The starting design was an 84-residue helical minibinder that lay with its second and third helices against a response regulatory domain-containing protein from Mucilaginibacter.

Target sequence: MEPINILAIGTNTEILPVILRLLNNKPGWQATGASSLTEALAFGSDQKFDLVLIGGGIDNNETLIIKESFIGTPIAIHYGGGSGLLYAEVYQALNIMPE

Starting binder sequence: SNNVTKKEREIIFKIAKKKLIKKMKILLKKFLKNPSISEDSIQKELAKVAKKFSDYLTEALLVKLLQINKSFMNLIEKLKKIMQ

Co-folded model of the target and the binder:
Amino acid sequence: MEPINILAIGTNTEILPVILRLLNNKPGWQATGASSLTEALAFGSDQKFDLVLIGGGIDNNETLIIKESFIGTPIAIHYGGGSGLLYAEVYQALNIMPE
Amino acid sequence: SNNVTKKEREIIFKIAKKKLIKKMKILLKKFLKNPSISEDSIQKELAKVAKKFSDYLTEALLVKLLQINKSFMNLIEKLKKIMQ
């Protein structure tokens, strides 16, 4: 069973681990955290991801760079809120529905 | 959990859709007046509706709201190409 590999990007070092825990709670999901644009690009060069999730602390210019660097990979943007919305943002970006 | 019934969720979802469509009409008028407004700013404004109602809706209903957001953004992208 191949997992869905998610790169979660966010600069808040207190919030990013919470996001990773929530994503990893879903069966078949694996999340890697990047706390900066530089770290995210390094991960992208080393492995393939099924989804890039853009979280807090990433401005519009950085978002454009991420979109250009991960062409062909779905992008979800987390605008805050609870875990239900986080999961829905991932589901929508992957074009799947929760069970 | 906020102890919302299935029937109450359906009502809240209809309210959320109505507010989303109203916001889309406003955003479309703004875009037609100034087509250089960023897609990111439009997407951020649409996301506020799902965020506002997120505690009261299931994941499936939230996905449906986000699908509506995506359809609107696709329309904006098509309009940008026509207006270039």
């Amino acid at each position: 069973m191949e997992p869905i590999n998610i790169l979660a990007i966010g600069t808040n070092t207190e919030i990013l681990p919470v996001i990773l825990r929530l994503l990893n709670n879903k069966p078949g999901w694996q999340a890697t955290g990047a706390s900066s644009l530089t770290e995210a690009l390094a991960f992208g060069s080393d492995q393939k991801f099924d989804l890039v999730l853009i979280g807090g602390g990433i401005d519009n210019n950085e978002t454009l760079i991420i979109k250009e660097s991960f062409i062909g990979t779905p992008i979800a943007i987390h605008y805050g809120g609870g875990s239900g919305l986080l999961y829905a943002e991932v589901y929508q970006a992957l074009n799947i529905m929760p069970e | 959990s906020n102890n919302v019934t299935k029937k109450e969720r359906e009502i809240i979802f209809k309210i959320a859709k109505k507010k989303l469509i109203k916001k889309m009409k406003i955003l479309l008028k703004k875009f037609l007046k100034n087509p250089s407004i960023s897609e990111d700013s439009i997407q951020k404004e649409l996301a506020k509706v799902a965020k506002k109602f997120s505690d009261y809706l299931t994941e499936a209903l939230l996905v449906k709201l986000l699908q509506i957001n995506k359809s609107f953004m696709n329309l904006i992208e098509k309009l940008k190409k026509i207006m270039q």

Helix 2 of the binder ran along the target's Tyr79 to Gly81 loop, reaching its Lys67 at one end and Leu85 at the other. Helix 3 covered the target helix spanning Gly84 to Gln92 and extended to its Lys26, Met97 and Pro98. All structures and outcomes described here were computed, and none was measured in the lab.

The first step changed the binder's Val63 to Ile. The valine sat against the target's Ala88, Tyr91, Gln92 and Met97. This variant came out behind in the prediction and was dropped. Isoleucine traded Gln92 for Pro98, while the binder's Glu59 lost its own contact with that proline, so the extra carbon may have crowded a neighbor.

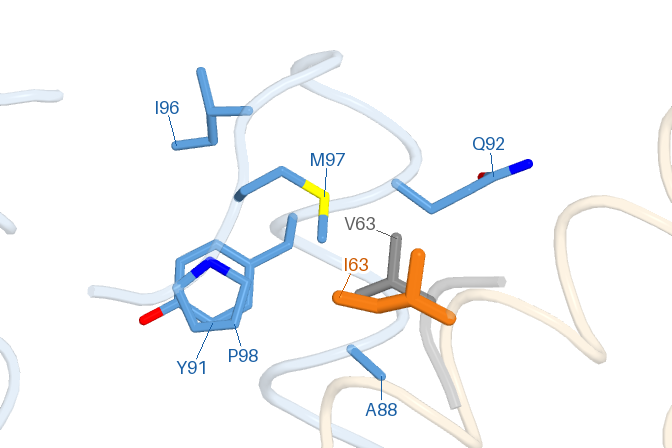
Val63 to Ile near the target's Ala88, Tyr91, Met97 and Pro98, with the old side chain gray, the new one orange and target residues blue. In every panel, a dashed line is a polar contact in that particular model; the description keeps to bonds found in a majority of the models.

Next, the binder's Glu59 went to Asn. The glutamate formed a salt bridge with the target's Lys26 and rested against Gly84, Tyr87 and Pro98. The substitution was expected to reduce affinity sharply, and the binder could no longer be placed reliably. Shorter and uncharged, asparagine probably could not replace the bridge.

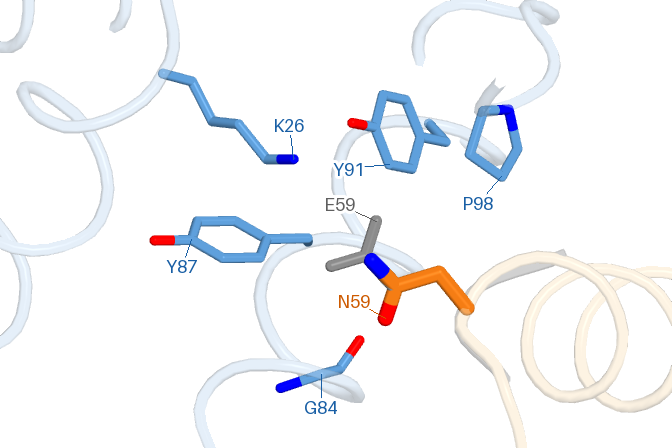
Glu59 to Asn, with the target's Lys26, Tyr87 and Pro98.

Glu59 to Tyr was then paired with Leu66 to Gln, replacing both the Lys26 partner and a binder leucine that covered the target's Ala88, Glu89 and Gln92. The pair came out far behind in the prediction, with no trustworthy binding arrangement. Losing the charge or the hydrophobic cover could each have hurt, and their shares could not be separated.

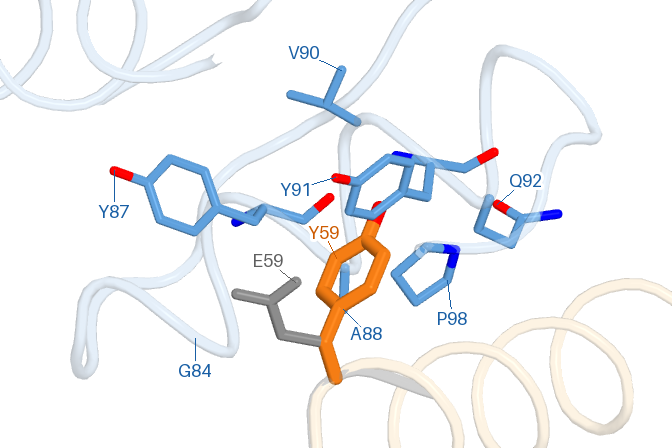
Glu59 to Tyr, laid onto the earlier design's pose, near the target's Tyr87, Ala88 and Tyr91.

Still on the starting design, Asn69 to Arg altered a helix 3 residue that had no consistent contact with the target. This was expected to enhance affinity, and it became the running best. Arginine only grazed the target's Tyr79, but the binder's Gln43 now hydrogen bonded to that tyrosine and its Lys70 met the target's Gln92. The binder's Leu62 and Val63 eased away from Leu85 and Gln92, respectively. The benefit may have been indirect, with the long side chain helping to settle the region around Tyr79.

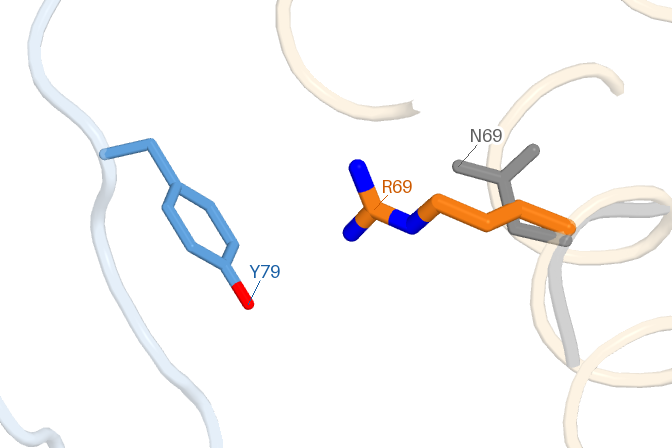
Asn69 to Arg, with the target's Tyr79.

With Arg69 carried forward, Lys44 to Phe replaced a helix 2 lysine lying against the target's Tyr79. The prediction put it behind the running best. Phenylalanine still touched Tyr79, and the binder's Leu62 regained the target's Leu85, but its Lys51 lost Gly81. A rigid ring perhaps suited this spot less well than a flexible, charged chain.

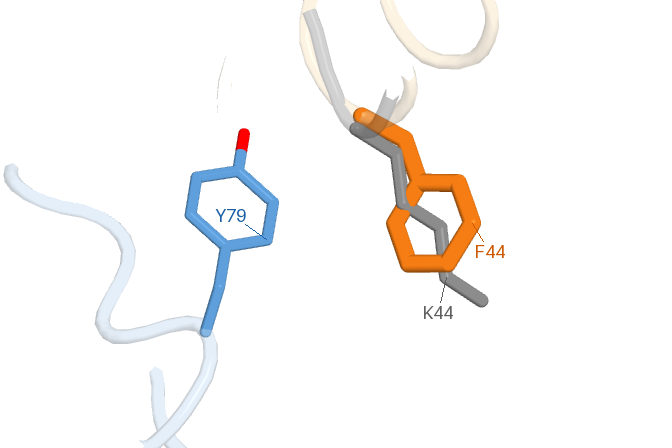
Lys44 to Phe beside the target's Tyr79.

Glu59 to Gly removed the binder side chain that bridged to the target's Lys26 and touched Tyr87 and Pro98. A large reduction in affinity was expected. Glycine merely brushed the target's Ala88 and Pro98, and added contacts from the binder's Leu62 and Val63 did not compensate. The missing bridge was the likely cause, though glycine also tends to destabilize helices.

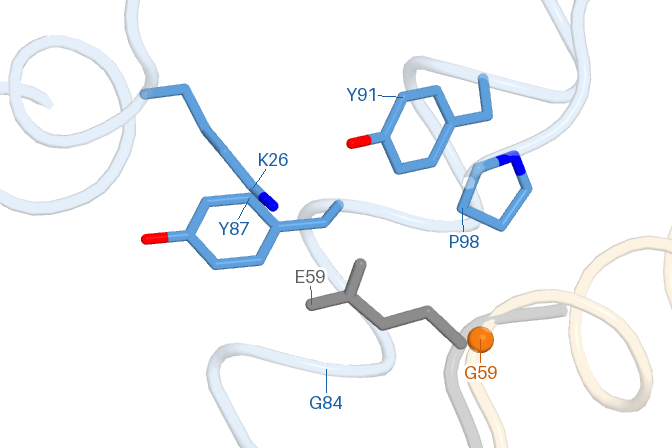
Glu59 to Gly, with the target's Lys26, Tyr87 and Pro98.

The following step, Arg69 to Val, replaced the binder's light touch on the target's Tyr79. It fell far behind in the prediction. Valine made no lasting contact, and despite small gains elsewhere, the binder's Asp40 lost its salt bridge to the target's Lys67 and its Lys70 left Gln92. Arginine seemed to support more of the interface than its own contact suggested.

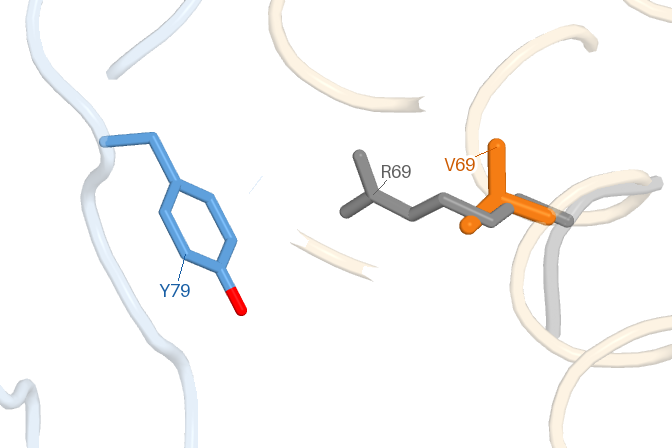
Arg69 to Val, with the target's Tyr79.

Lys44 to Trp put a larger ring where the binder's lysine met the target's Tyr79. This was expected to reduce affinity. Tryptophan kept that contact, and the binder's Lys51 and Leu66 reached the target's Leu85, but the Asp40 bridge to Lys67 and the Lys51 contact with Gly81 disappeared. The bulk may have shifted helix 2.

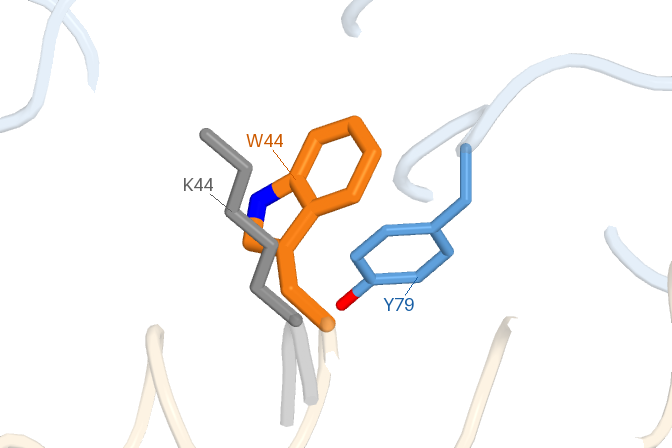
Lys44 to Trp beside the target's Tyr79.

Lys44 to Tyr offered the target's Tyr79 a more polar ring in place of the same binder lysine. It came out behind in the prediction. The contacts were unchanged and did not explain why, but every aromatic tried here had now trailed lysine, suggesting that its charge or flexibility mattered.

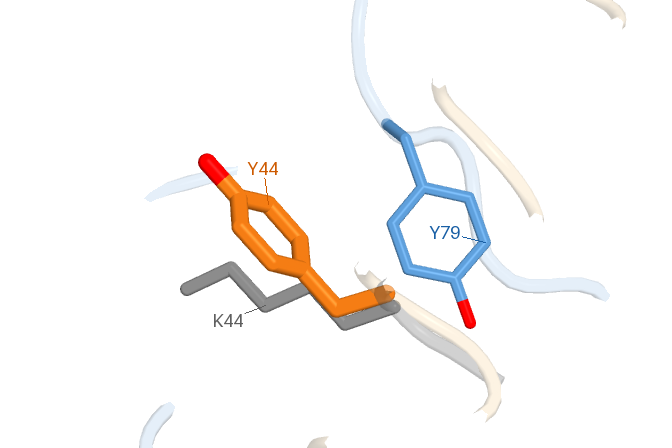
Lys44 to Tyr beside the target's Tyr79.

Leu66 to Ile came together with Arg69 to Asn. These binder residues had covered the target's Ala88, Glu89 and Gln92 and skimmed its Tyr79, respectively. The combination was expected to reduce affinity greatly. Isoleucine kept the leucine's partners, asparagine no longer reached Tyr79, and the binder's Asp40 picked up the target's Asn60. Undoing the earlier gain probably contributed, but isoleucine's share was unknown.

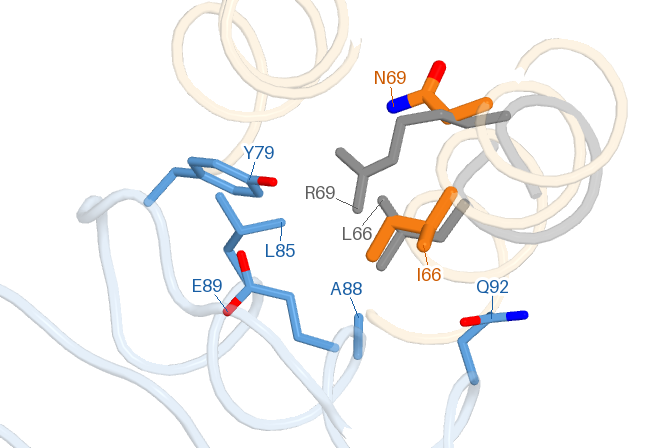
Leu66 to Ile and Arg69 to Asn, with the target's Tyr79, Ala88, Glu89 and Gln92.

Val63 to Tyr enlarged the binder residue then resting on the target's Ala88, Tyr91 and Met97. It came out about level in the prediction and was not kept. Tyrosine gave up Ala88, added Gln92 and Pro98, and hydrogen bonded to the backbone of the target's Ile96. Elsewhere the binder gained around the target's Gly82 and Leu85, while its Lys51, Glu59 and Leu66 each lost a partner. Gains and losses apparently cancelled.

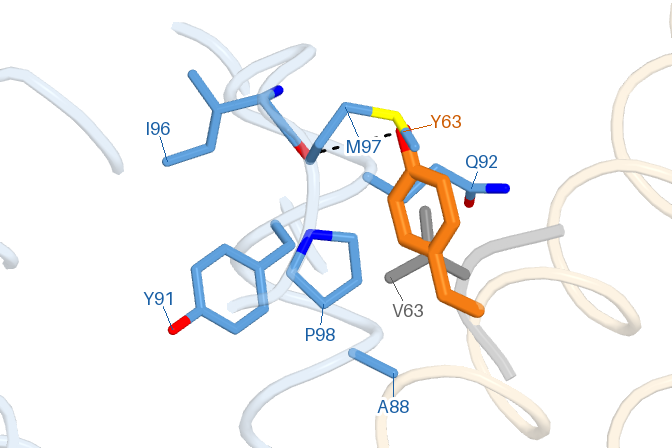
Val63 to Tyr among the target's Tyr91, Gln92, Ile96, Met97 and Pro98.

Lys44 to Glu and Leu66 to Glu then put acids at the binder positions facing the target's Tyr79 and its Ala88, Glu89 and Gln92 patch. The prediction placed this variant far behind, and no dependable complex emerged. Glu66 might have been repelled by the target's Glu89, but the charge reversal at 44 could also have been responsible.

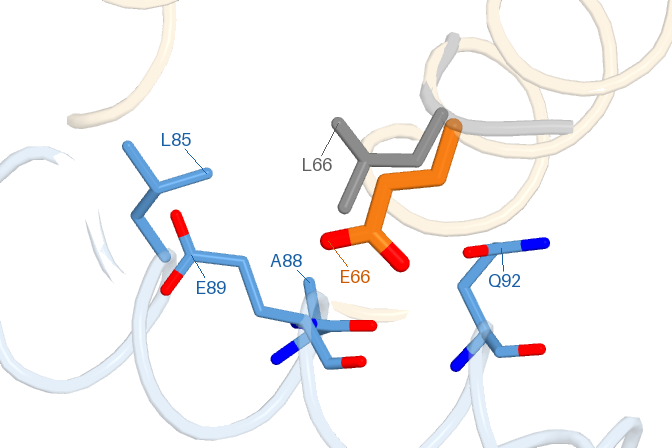
Leu66 to Glu, laid onto the earlier design's pose, near the target's Ala88, Glu89 and Gln92.

Leu62 to Asp changed a binder residue in only faint contact with the target's Gly84, Leu85 and Ala88. Affinity was expected to drop steeply, and the binder's placement became uncertain. That surface is nonpolar, so aspartate would probably have had to shed water with no partner for its charge.

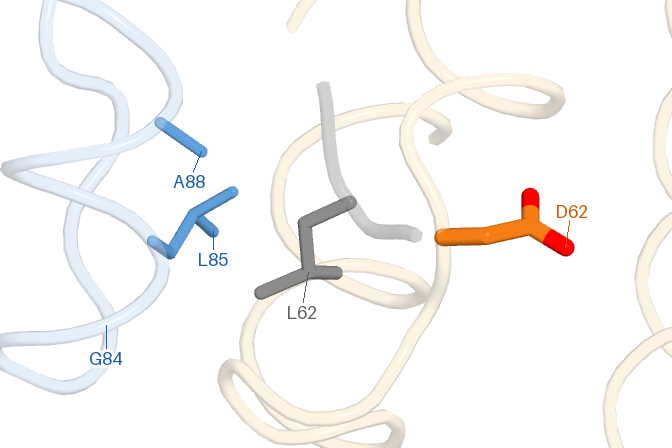
Leu62 to Asp, laid onto the earlier design's pose, facing the target's Gly84, Leu85 and Ala88.

Glu59 to Asp shortened the binder side chain that paired with the target's Lys26 and lay against Tyr87 and Pro98. This came out far behind in the prediction, with no reliable docked structure. Since the charge was preserved, the position seemed to need glutamate's reach as well.

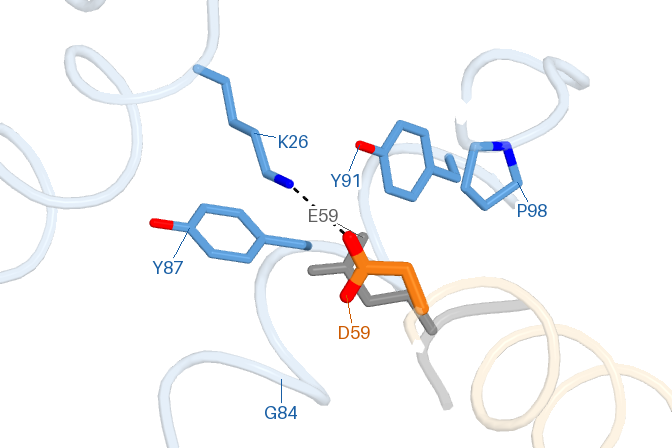
Glu59 to Asp, with the target's Lys26, Tyr87 and Pro98.

Ser71 to Lys involved a helix 3 residue with no regular partner on the target. Expected affinity was essentially unchanged, so serine stayed. The lysine found no partner either, and although the binder's Val63 regained the target's Gln92, position 71 appeared to lie outside the interface.

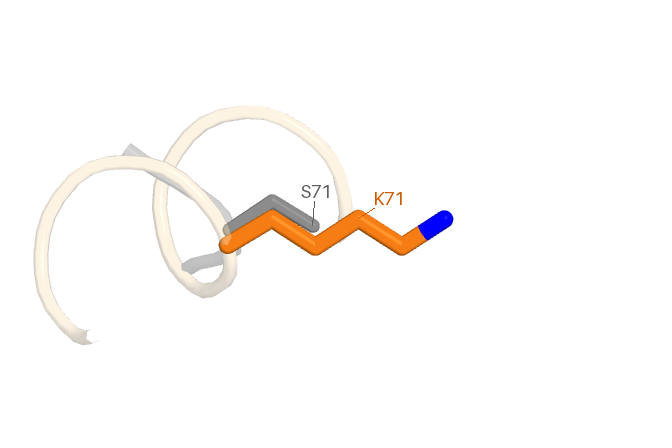
Ser71 to Lys, with no target residue close enough to be drawn.

Arg69 to Lys exchanged the binder residue at the edge of the target's Tyr79 for another positive one. The swap was expected to reduce affinity. Lysine still brushed Tyr79 and the binder's Leu66 gained the target's Leu85, but the Asp40 bridge to Lys67 and the Gln43 hydrogen bond to Tyr79 were lost. Arginine's longer reach or flat guanidinium group probably supplied something that charge alone did not.

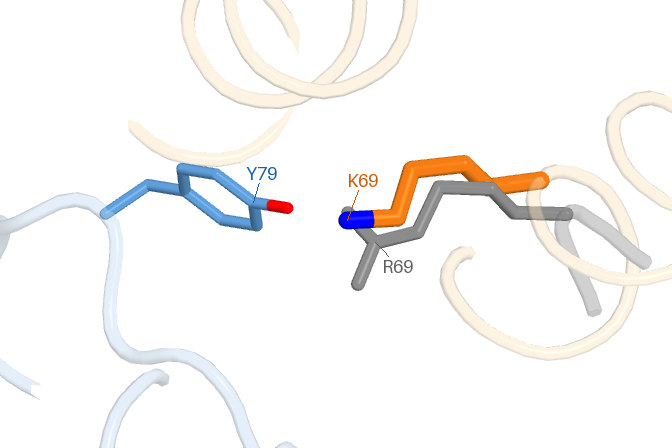
Arg69 to Lys, with the target's Tyr79.

Lys48 to Asp reversed the charge of a helix 2 residue that did not consistently touch the target. It came out behind in the prediction. Aspartate also stayed clear of the target, and the binder's Leu66 gained Leu85, but its Asp40 again lost the target's Lys67. An indirect effect was plausible, through overall charge or aspartate's poor fit in helices.

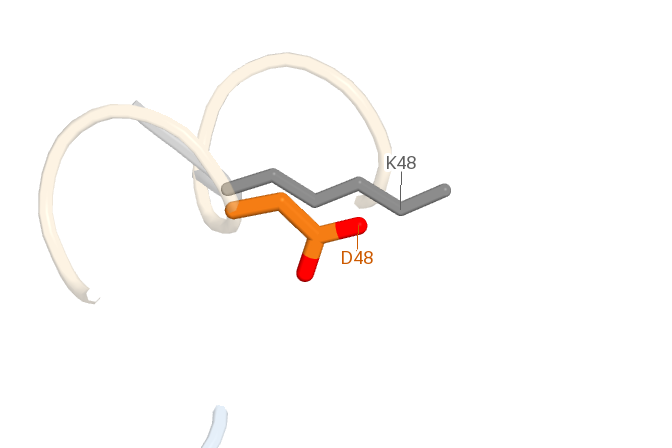
Lys48 to Asp, with no target residue near enough to be drawn.

Lys51 to Ser trimmed a binder side chain that hydrogen bonded to the backbone of the target's Tyr79 and lay along Gly80 and Gly81. This was expected to reduce affinity substantially. Serine retained only Gly81, and the binder's Asp40 bridge, Gln43 hydrogen bond and Ser54 contact with the target's Leu85 all went. New contacts from the binder's Ala50 to Leu85 and Glu59 to Tyr91 did not make up for them. The long lysine had probably anchored helix 2 to the loop.

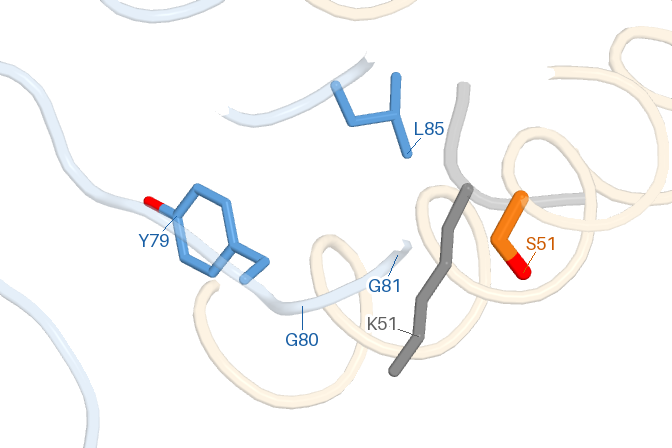
Lys51 to Ser, with the target's Tyr79, Gly80 and Gly81.

Ala60 to Arg was combined with Lys70 to Gln. The binder's alanine had just reached the target's Met97 and Pro98, and its lysine had leaned on Gln92. The pair came out ahead in the prediction and became the running best. Arginine lay along Met97 and Pro98 and hydrogen bonded to the proline's backbone, glutamine kept the Gln92 contact, and the binder's Leu62 returned to the target's Leu85. The arginine's new contacts offered a plausible explanation, but neither substitution was tested alone.

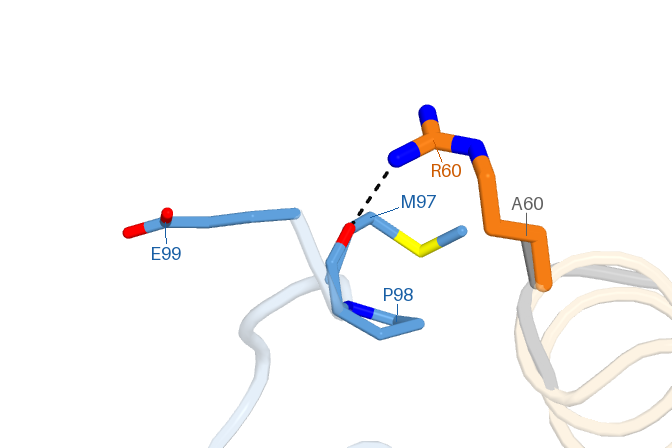
Ala60 to Arg beside the target's Met97, Pro98 and Glu99.

That design was the best overall. Carrying Asn69 to Arg, Ala60 to Arg and Lys70 to Gln, it came out far ahead of the start in the prediction, with a confidently modelled interface.

Final binder sequence: SNNVTKKEREIIFKIAKKKLIKKMKILLKKFLKNPSISEDSIQKELAKVAKKFSDYLTERLLVKLLQIRQSFMNLIEKLKKIMQ

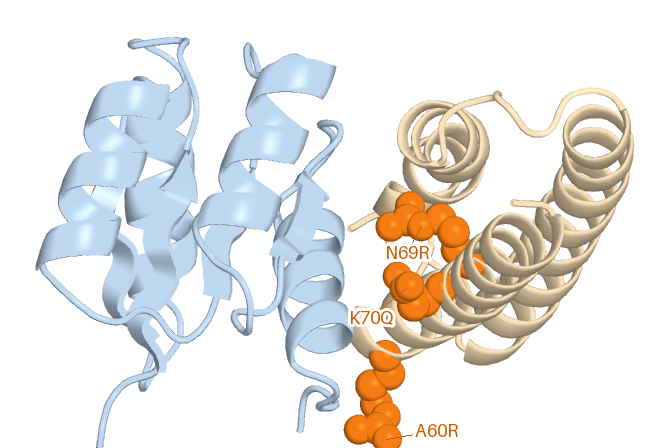
The whole final complex, with the target pale blue, the binder pale orange and the side chains that differ from the start as orange spheres.

For this target, the predictions favored long, charged side chains around a nonpolar center. The binder needed glutamate at 59 for the target's Lys26 and lysine at 51 for the Tyr79 loop backbone. Around the target's Tyr79, lysine did best at binder position 44 and arginine at 69, alongside Gln43 and Ala47. The binder's Asp40 was never substituted, but every variant that lost its bridge to the target's Lys67 fell behind.

In the center, the predictions favored the binder's Leu62, Val63 and Leu66 over the target's Leu85, Ala88 and Tyr91, although tyrosine was tolerated at 63 and Leu66 was never changed alone. Arg60, against the target's Met97 and Pro98, and Gln70, against its Gln92, were favored as a pair. The changes they argued against were shortening or neutralizing Glu59, trimming Lys51, replacing Arg69, and placing aromatics at 44, isoleucine at 63 or aspartate at 48 or 62.